# Editing a minibinder for D-ribose pyranase

The target is bacterial D-ribose pyranase: MGASAQSAPSAHSAWQEKLRTALPLLGHRNWIVIADSAYPLQTAPGIETIYVDGDQLEVTKAVLAELAKAKHVRPVIFTDAELKFVPEKNAPGVTEYRAGLEKVLAQRAVQALPHEQIIGRLDEAGKTFKVLLFKTKLTVPYTSVFLQLDCGYWSAEAEKELRDVMRK

The starting binder is: QTERERLNELAMDAYYEFIRLQREFSETDFASKEAKRAFNKIVDAAFDRYMDLARQGGFDYPFFQ

Modelled complex:
Amino acid sequence: MGASAQSAPSAHSAWQEKLRTALPLLGHRNWIVIADSAYPLQTAPGIETIYVDGDQLEVTKAVLAELAKAKHVRPVIFTDAELKFVPEKNAPGVTEYRAGLEKVLAQRAVQALPHEQIIGRLDEAGKTFKVLLFKTKLTVPYTSVFLQLDCGYWSAEAEKELRDVMRK
Amino acid sequence: QTERERLNELAMDAYYEFIRLQREFSETDFASKEAKRAFNKIVDAAFDRYMDLARQGGFDYPFFQ
């Protein structure tokens, strides 16, 4: 399955290196976003937008592969609720994109939210916390993938036990 | 302190229930696409409950513990 990485250049791309150096610093409350070309350039101080000359599904797959290596974070995945309803006649390529996205995300729960709701969450988070956004050339609407980072080594059971001990 | 603390506890509990269900989804071998979609709706409902509580309390996501 390595063919998705394009013509595997001998050195890492700038965006891959940025992800690799940033990821150890990211934690819960942070986001990583892969966005189509019309996604707005948001100005909240924590939102850092990086242009990526690459295929959106390949970028998404690579980001998820890097997150799978990390022990400190895991993603909670959101997509635009609108995507399911975008007709091919108005957005050539969307049918193929949906099928590809399903394969890339097959093993993970995905929450679909209205686009404007997700944008609002990113604006709010970006006031205080880092949002790392990879903007691609894709010209199909409602195709962005939103990865909210959560602590990778903590559970509801652990939290409850901690709270019980603190009350003693 | 009192009501705000209580809403924060409820939102935190709802958030962790959502996370628990999301992890269960990822660990489940679903018998059909229909079963997978049905379980994802349960995860959606848990997320919606968390969002509603967070909105009531004026909390940002995620909550600090």

All structures and binding effects described here are predicted by computation, and none has been measured in an experiment.

1. Valine in place of the binder's Arg23 and serine in place of its Asp60 are expected to reduce affinity sharply from the starting design, which remains the reference. Both original residues sit near like charges, the target's Arg74 and Glu124 respectively. But Arg23 also hydrogen-bonds to the target backbone at Cys151 and Trp154, which a valine side chain cannot do. The variant cannot be placed reliably, so the cause is uncertain.

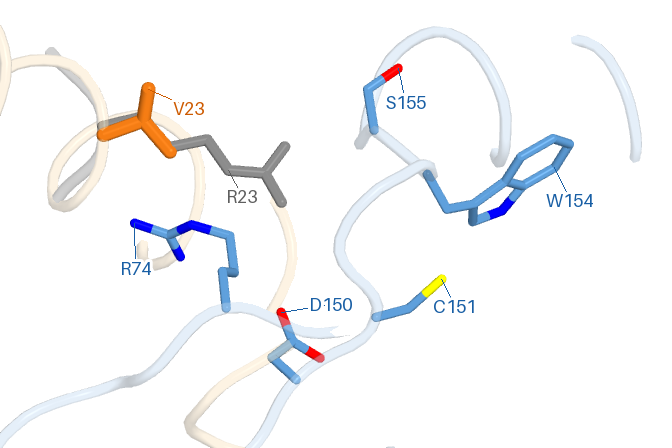
Valine (orange) in place of Arg23 (gray), overlaid on the reference pose, with target residues including Arg74 and Trp154 in blue. These views use one predicted model apiece and draw its polar contacts as dashes; the text follows the consensus of the predictions, so the two can differ.

2. Histidine in place of Tyr15, isoleucine in place of Tyr16, threonine in place of Val43 and tyrosine in place of Gln65 make a binder that is inferior by the score. Tyr16 rests against the target's Ala156 and Glu159, and isoleucine may cover them less well, though no dependable structure confirms this.

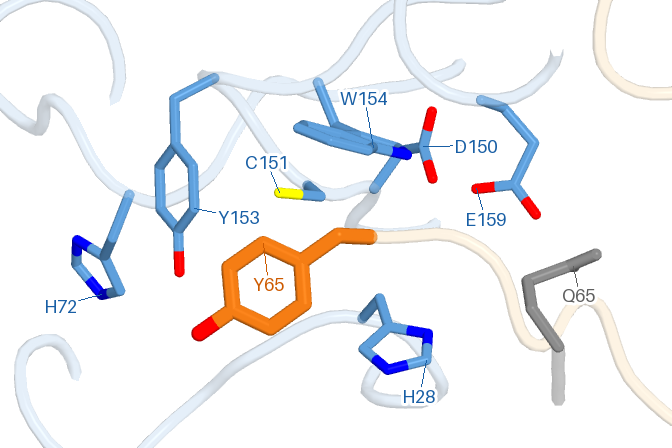
Tyrosine in place of Gln65, overlaid near target His28 and Asp150.

3. With tyrosine in place of Met12, arginine in place of Gln22, glutamine in place of Phe25 and threonine in place of Asp44, the binder is far inferior by the score. Three contacts along its first helix change at once, including Phe25 against the target's Arg108 and Ala109. Losing that ring may matter, but the new arrangement is unresolved.

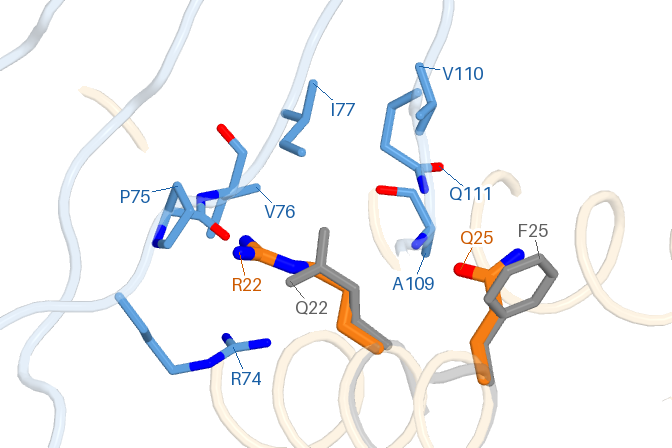
Arginine in place of Gln22 and glutamine in place of Phe25, overlaid near target Val76 and Ala109.

4. Glutamate in place of Arg55 and alanine in place of Pro62 are expected to reduce affinity greatly. Arg55 only grazes the target's Gln117, while Pro62 lies against target Arg29. Alanine might loosen the binder's tail, but these modest contacts do not explain so large a drop.

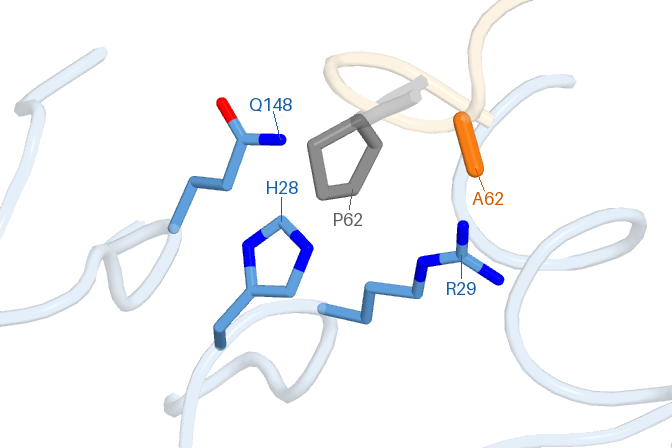
Alanine in place of Pro62, beside target Arg29.

5. Arginine in place of Gln22 with alanine in place of Asn40 is inferior by the score. Alanine cannot keep Asn40's hydrogen bond to the target's Val110 backbone, and arginine may be a poor match for the nonpolar target residues Val76 and Ala109. Without a trustworthy pose, either remains possible.

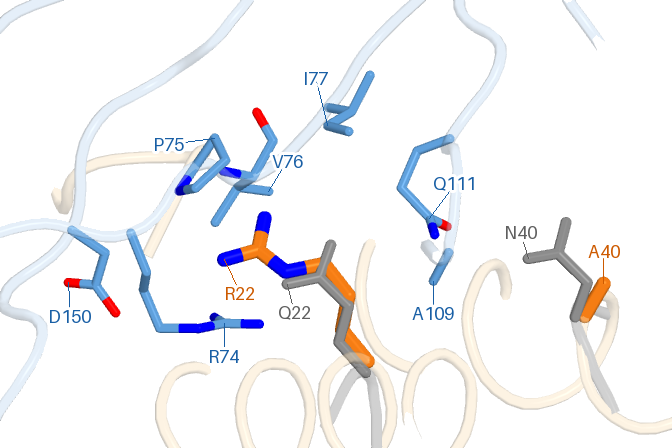
Arginine in place of Gln22 and alanine in place of Asn40, overlaid near target Val76 and Ala109.

6. Leucine in place of Tyr16 and glutamate in place of Pro62 leave the binder far inferior by the score. Glutamate could in principle pair with the target's Arg29, but no clear binding mode emerges. As in variant 2, removing the ring that covers target Ala156 and Glu159 may contribute.

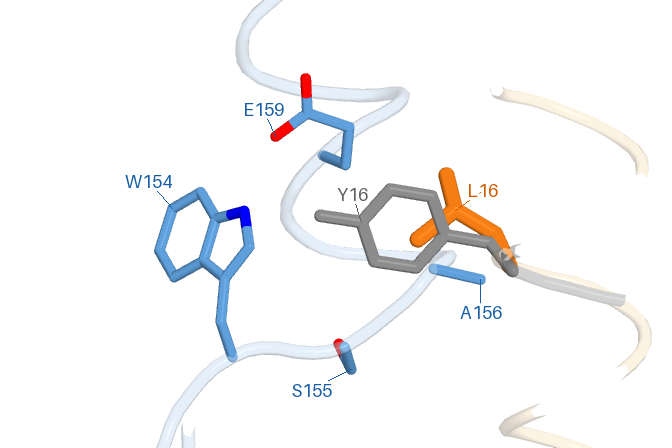
Leucine in place of Tyr16, overlaid near target Ala156 and Glu159.

7. Tryptophan in place of Phe18 and asparagine in place of Ser26 are expected to enhance affinity, and this variant becomes the reference. The larger ring keeps contact with the target's Val76 and Gln111, reaches its Phe78, and adds a hydrogen bond to Gln111 that phenylalanine cannot offer. Where serine only brushes the target, Asn26 leans on Arg108 and bonds to the Ala109 backbone. Both edits plausibly help.

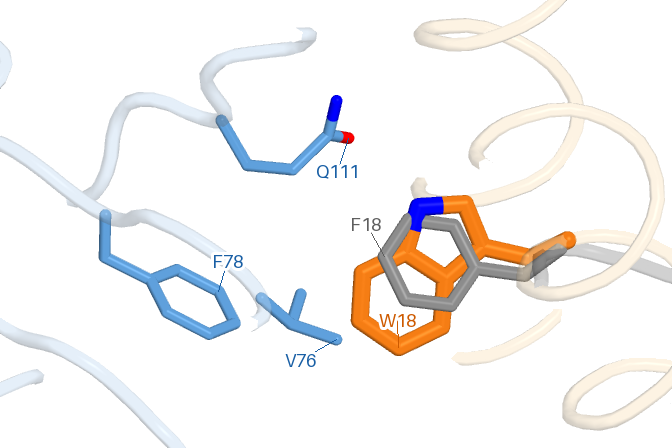
Tryptophan in place of Phe18, with target Val76, Phe78 and Gln111.

8. Valine in place of Phe25 plus leucine in place of Pro62 is far inferior by the score. Pro62 has no lasting contact in this reference, whereas Phe25 covers the target's Arg108 and Ala109. Valine may be too short for that job, although the variant's placement is uncertain.

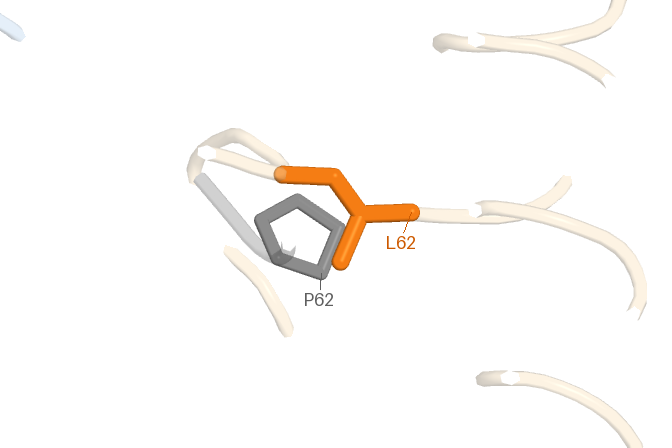
Leucine in place of Pro62, with no target residue near enough to draw.

9. Aspartate in place of Glu9, valine in place of Gln22, glutamate in place of Arg23 and aspartate in place of Phe63 are together superior by the score, and all are carried forward. Glu23 turns a like-charge encounter with the target's Arg74 into a salt bridge, the likeliest source of the gain. Val22 preserves the contact with target Ala109. Meanwhile, Asp9 gives up a salt bridge to target Arg167, and Asp63 loses the ring's contact with target Arg29.

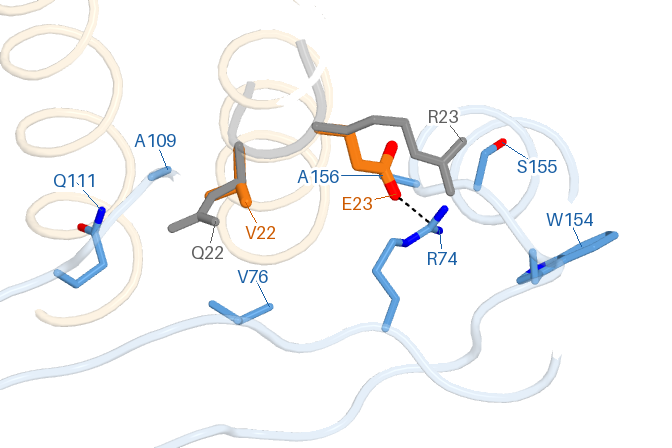
Glutamate in place of Arg23 and valine in place of Gln22, with target Arg74 and Ala109.

10. Arginine in place of Lys36, glutamate in place of Met51, serine in place of Asp60 and leucine in place of Pro62 are expected to enhance affinity, giving a new reference. Arg36 and Glu51 form salt bridges with the target's Glu102 and Arg121. The tail also settles: Ser60 hydrogen-bonds to target Glu124, Tyr61 to target Trp31, and the backbones of Leu62 and Gln65 to target Arg29. Ser60 and Leu62 also appear in variants 1 and 8, so a poor combination need not rule out each of its edits.

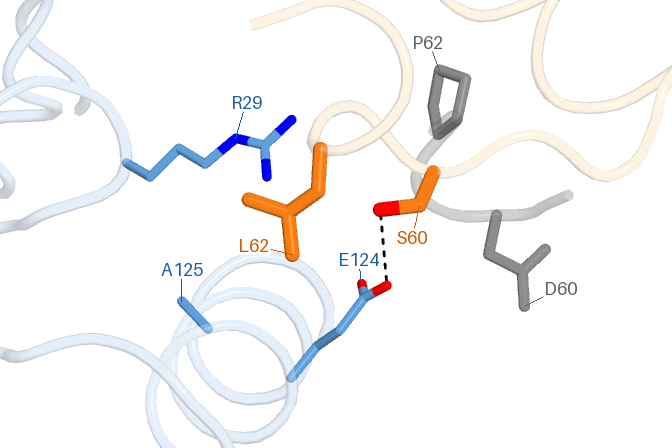
Leucine in place of Pro62 and serine in place of Asp60, with the old binder overlaid on the new pose near target Arg29 and Glu124.

11. Isoleucine in place of both Asn26 and Arg36 is expected to reduce affinity steeply. Neither new side chain stays in contact, and the salt bridge to the target's Glu102 disappears along with hydrogen bonds to its Ala106 and Ala109 backbone. This stretch appears to need polar partners.

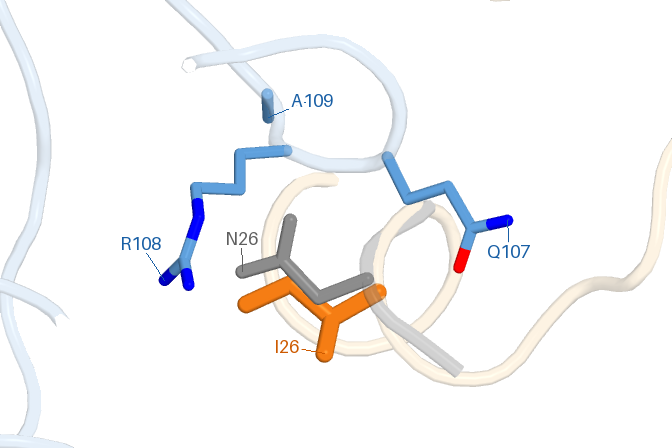
Isoleucine in place of Asn26, near target Arg108 and Ala109.

12. A binder with glutamine in place of Asp13, aspartate in place of Phe25, threonine in place of Asp44 and histidine in place of Leu62 is far inferior by the score. It finds no convincing pose. Polar groups replace the nonpolar surfaces that meet the target's Arg108, Ala109 and Arg29, a likely cost.

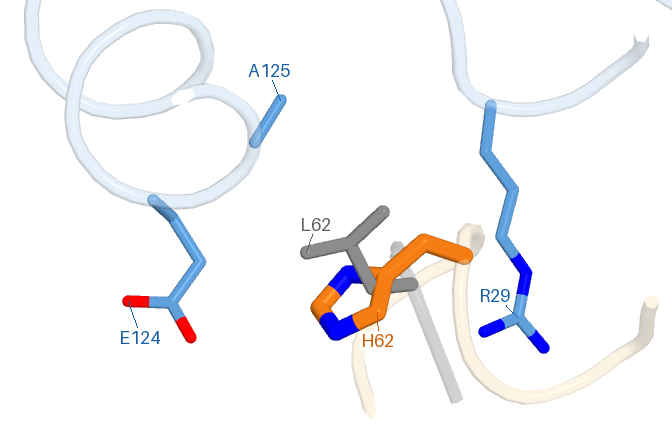
Histidine in place of Leu62, near target Arg29 and Glu124.

13. Glutamate in place of Asp9 and asparagine in place of Asp44 are superior by the score, and both join the reference. Asp44 hardly reaches the target, but Asn44 hydrogen-bonds to its Gln111 and to its backbone at Val110 and Ala112. An amide can donate hydrogen bonds to backbone carbonyls, which a carboxylate cannot. That probably explains the gain, since Glu9 only skims target Arg167.

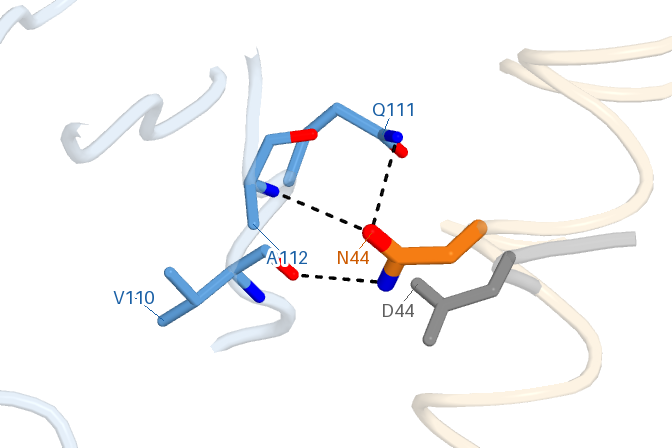
Asparagine in place of Asp44, with target Val110, Gln111 and Ala112.

14. Glutamine in place of Asn40 and leucine in place of Ala54 are expected to leave affinity about unchanged, so the reference stays. The longer amide makes the same bond to the target's Val110 backbone, and Leu54 makes only glancing contact with target Arg121.

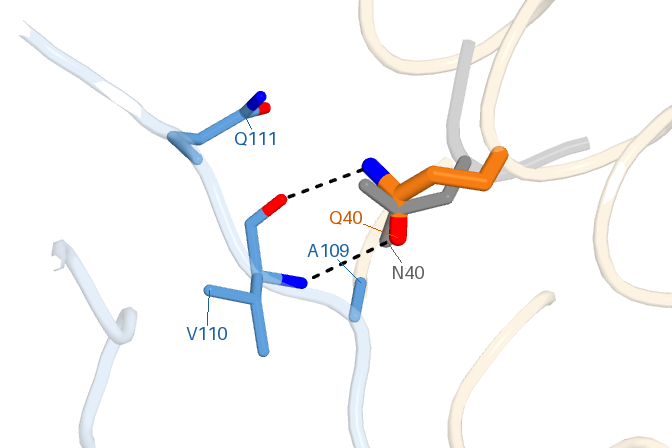
Glutamine in place of Asn40, beside target Val110.

15. Serine in place of Glu9, phenylalanine in place of Tyr16, leucine in place of Glu23 and glutamate in place of Tyr50 prove far inferior by the score. Leucine cannot form the salt bridge with the target's Arg74, making it the leading suspect, though the variant has no reliable structure.

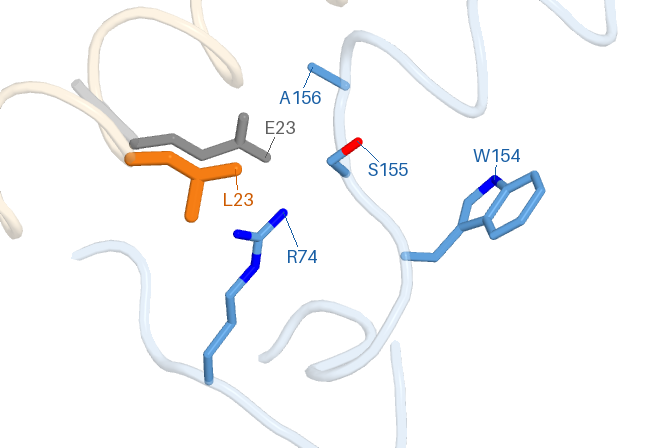
Leucine in place of Glu23, overlaid near target Arg74 and Ala156.

16. Glutamine in place of both Tyr16 and Glu23 is expected to reduce affinity. Gln16 still meets the target's Ala156 and Glu159. Gln23 hydrogen-bonds to target Arg74 but loses both the salt bridge and a bond to the Ala156 backbone, suggesting that charge matters here as well as shape.

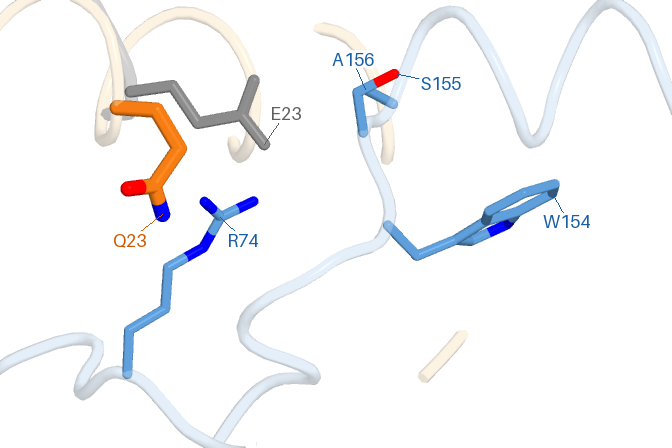
Glutamine in place of Glu23, with target Arg74 and Ala156.

17. Leucine in place of Tyr15 with histidine in place of Leu62 is far inferior by the score. The hydrogen bond from Tyr15 to the target's Gln148 vanishes, and His62 scarcely engages target Arg29 and Glu124. The binder's Ser60 and Tyr61 lose hydrogen bonds too, as if Leu62 helps seat its neighbors.

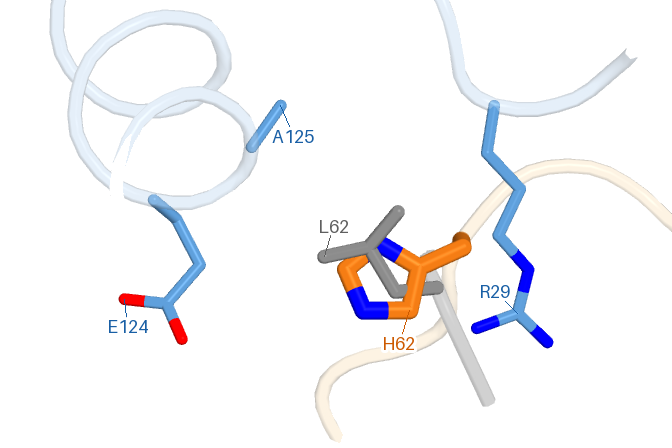
Histidine in place of Leu62, with target Arg29, Glu124 and Ala125.

18. Glycine in place of Asn44, asparagine in place of both Glu51 and Leu62, and leucine in place of Gln65 are expected to reduce affinity substantially. Glycine forfeits the hydrogen bonds to the target's Val110, Gln111 and Ala112, and Asn51 trades the salt bridge with target Arg121 for a hydrogen bond. The tail's backbone bonds to target Arg29 survive, so the second helix's losses may matter more.

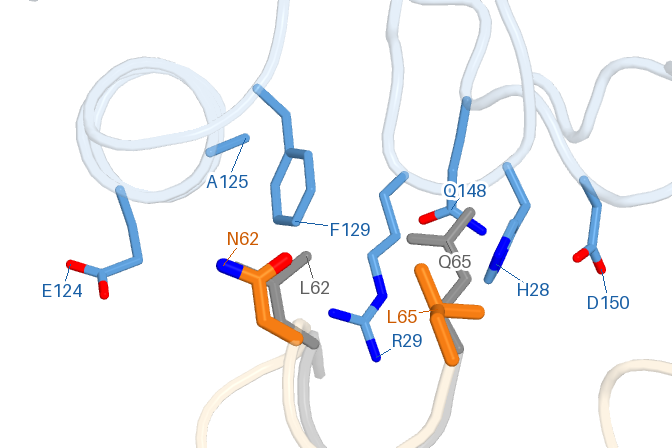
Leucine in place of Gln65 and asparagine in place of Leu62, with target Arg29 and Phe129.

19. Leucine in place of Met12, lysine in place of Arg37, glutamine in place of Asn40 and aspartate in place of Tyr61 are inferior by the score. Leu12 and Gln40 keep their partners, but Lys37 drops a salt bridge to the target's Glu102. Asp61 gains one with target Arg121 while losing tyrosine's packing and hydrogen bond with target Trp31, apparently a poor exchange.

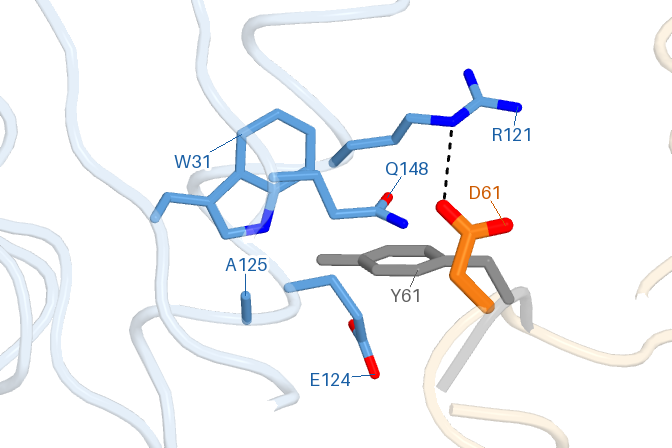
Aspartate in place of Tyr61, with target Trp31 and Arg121.

The best design overall is variant 13, far superior to the start by the score: QTERERLNELAMDAYYEWIRLVEEFNETDFASKEARRAFNKIVNAAFDRYEDLARQGGFSYLDFQ

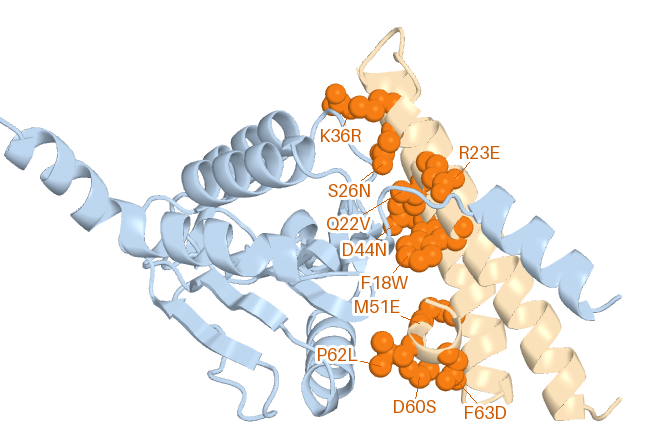
The final complex, with the target pale blue, the binder pale orange and side chains that differ from the start as orange spheres.

On the binder's first helix, the predictions favor tryptophan at 18 against target Val76, Phe78 and Gln111, glutamate at 23 facing target Arg74, and phenylalanine at 25 with asparagine at 26 beside target Arg108 and Ala109. They also favor keeping the tyrosines at 15 and 16. On the second helix, they favor amides at 40 and 44 to bond with the target's backbone, arginines at 36 and 37 for its Glu102, and glutamate at 51 for its Arg121. In the tail, Ser60, Tyr61 and Leu62 suit the patch formed by target Arg29, Trp31 and Glu124.

Because every variant combines edits, these preferences are inferences. The predictions argue against removing the rings at binder positions 15, 16, 25 and 61, neutralizing Glu23, putting polar side chains at 62, and using nonpolar residues where the binder's side chains hydrogen-bond to the target's backbone.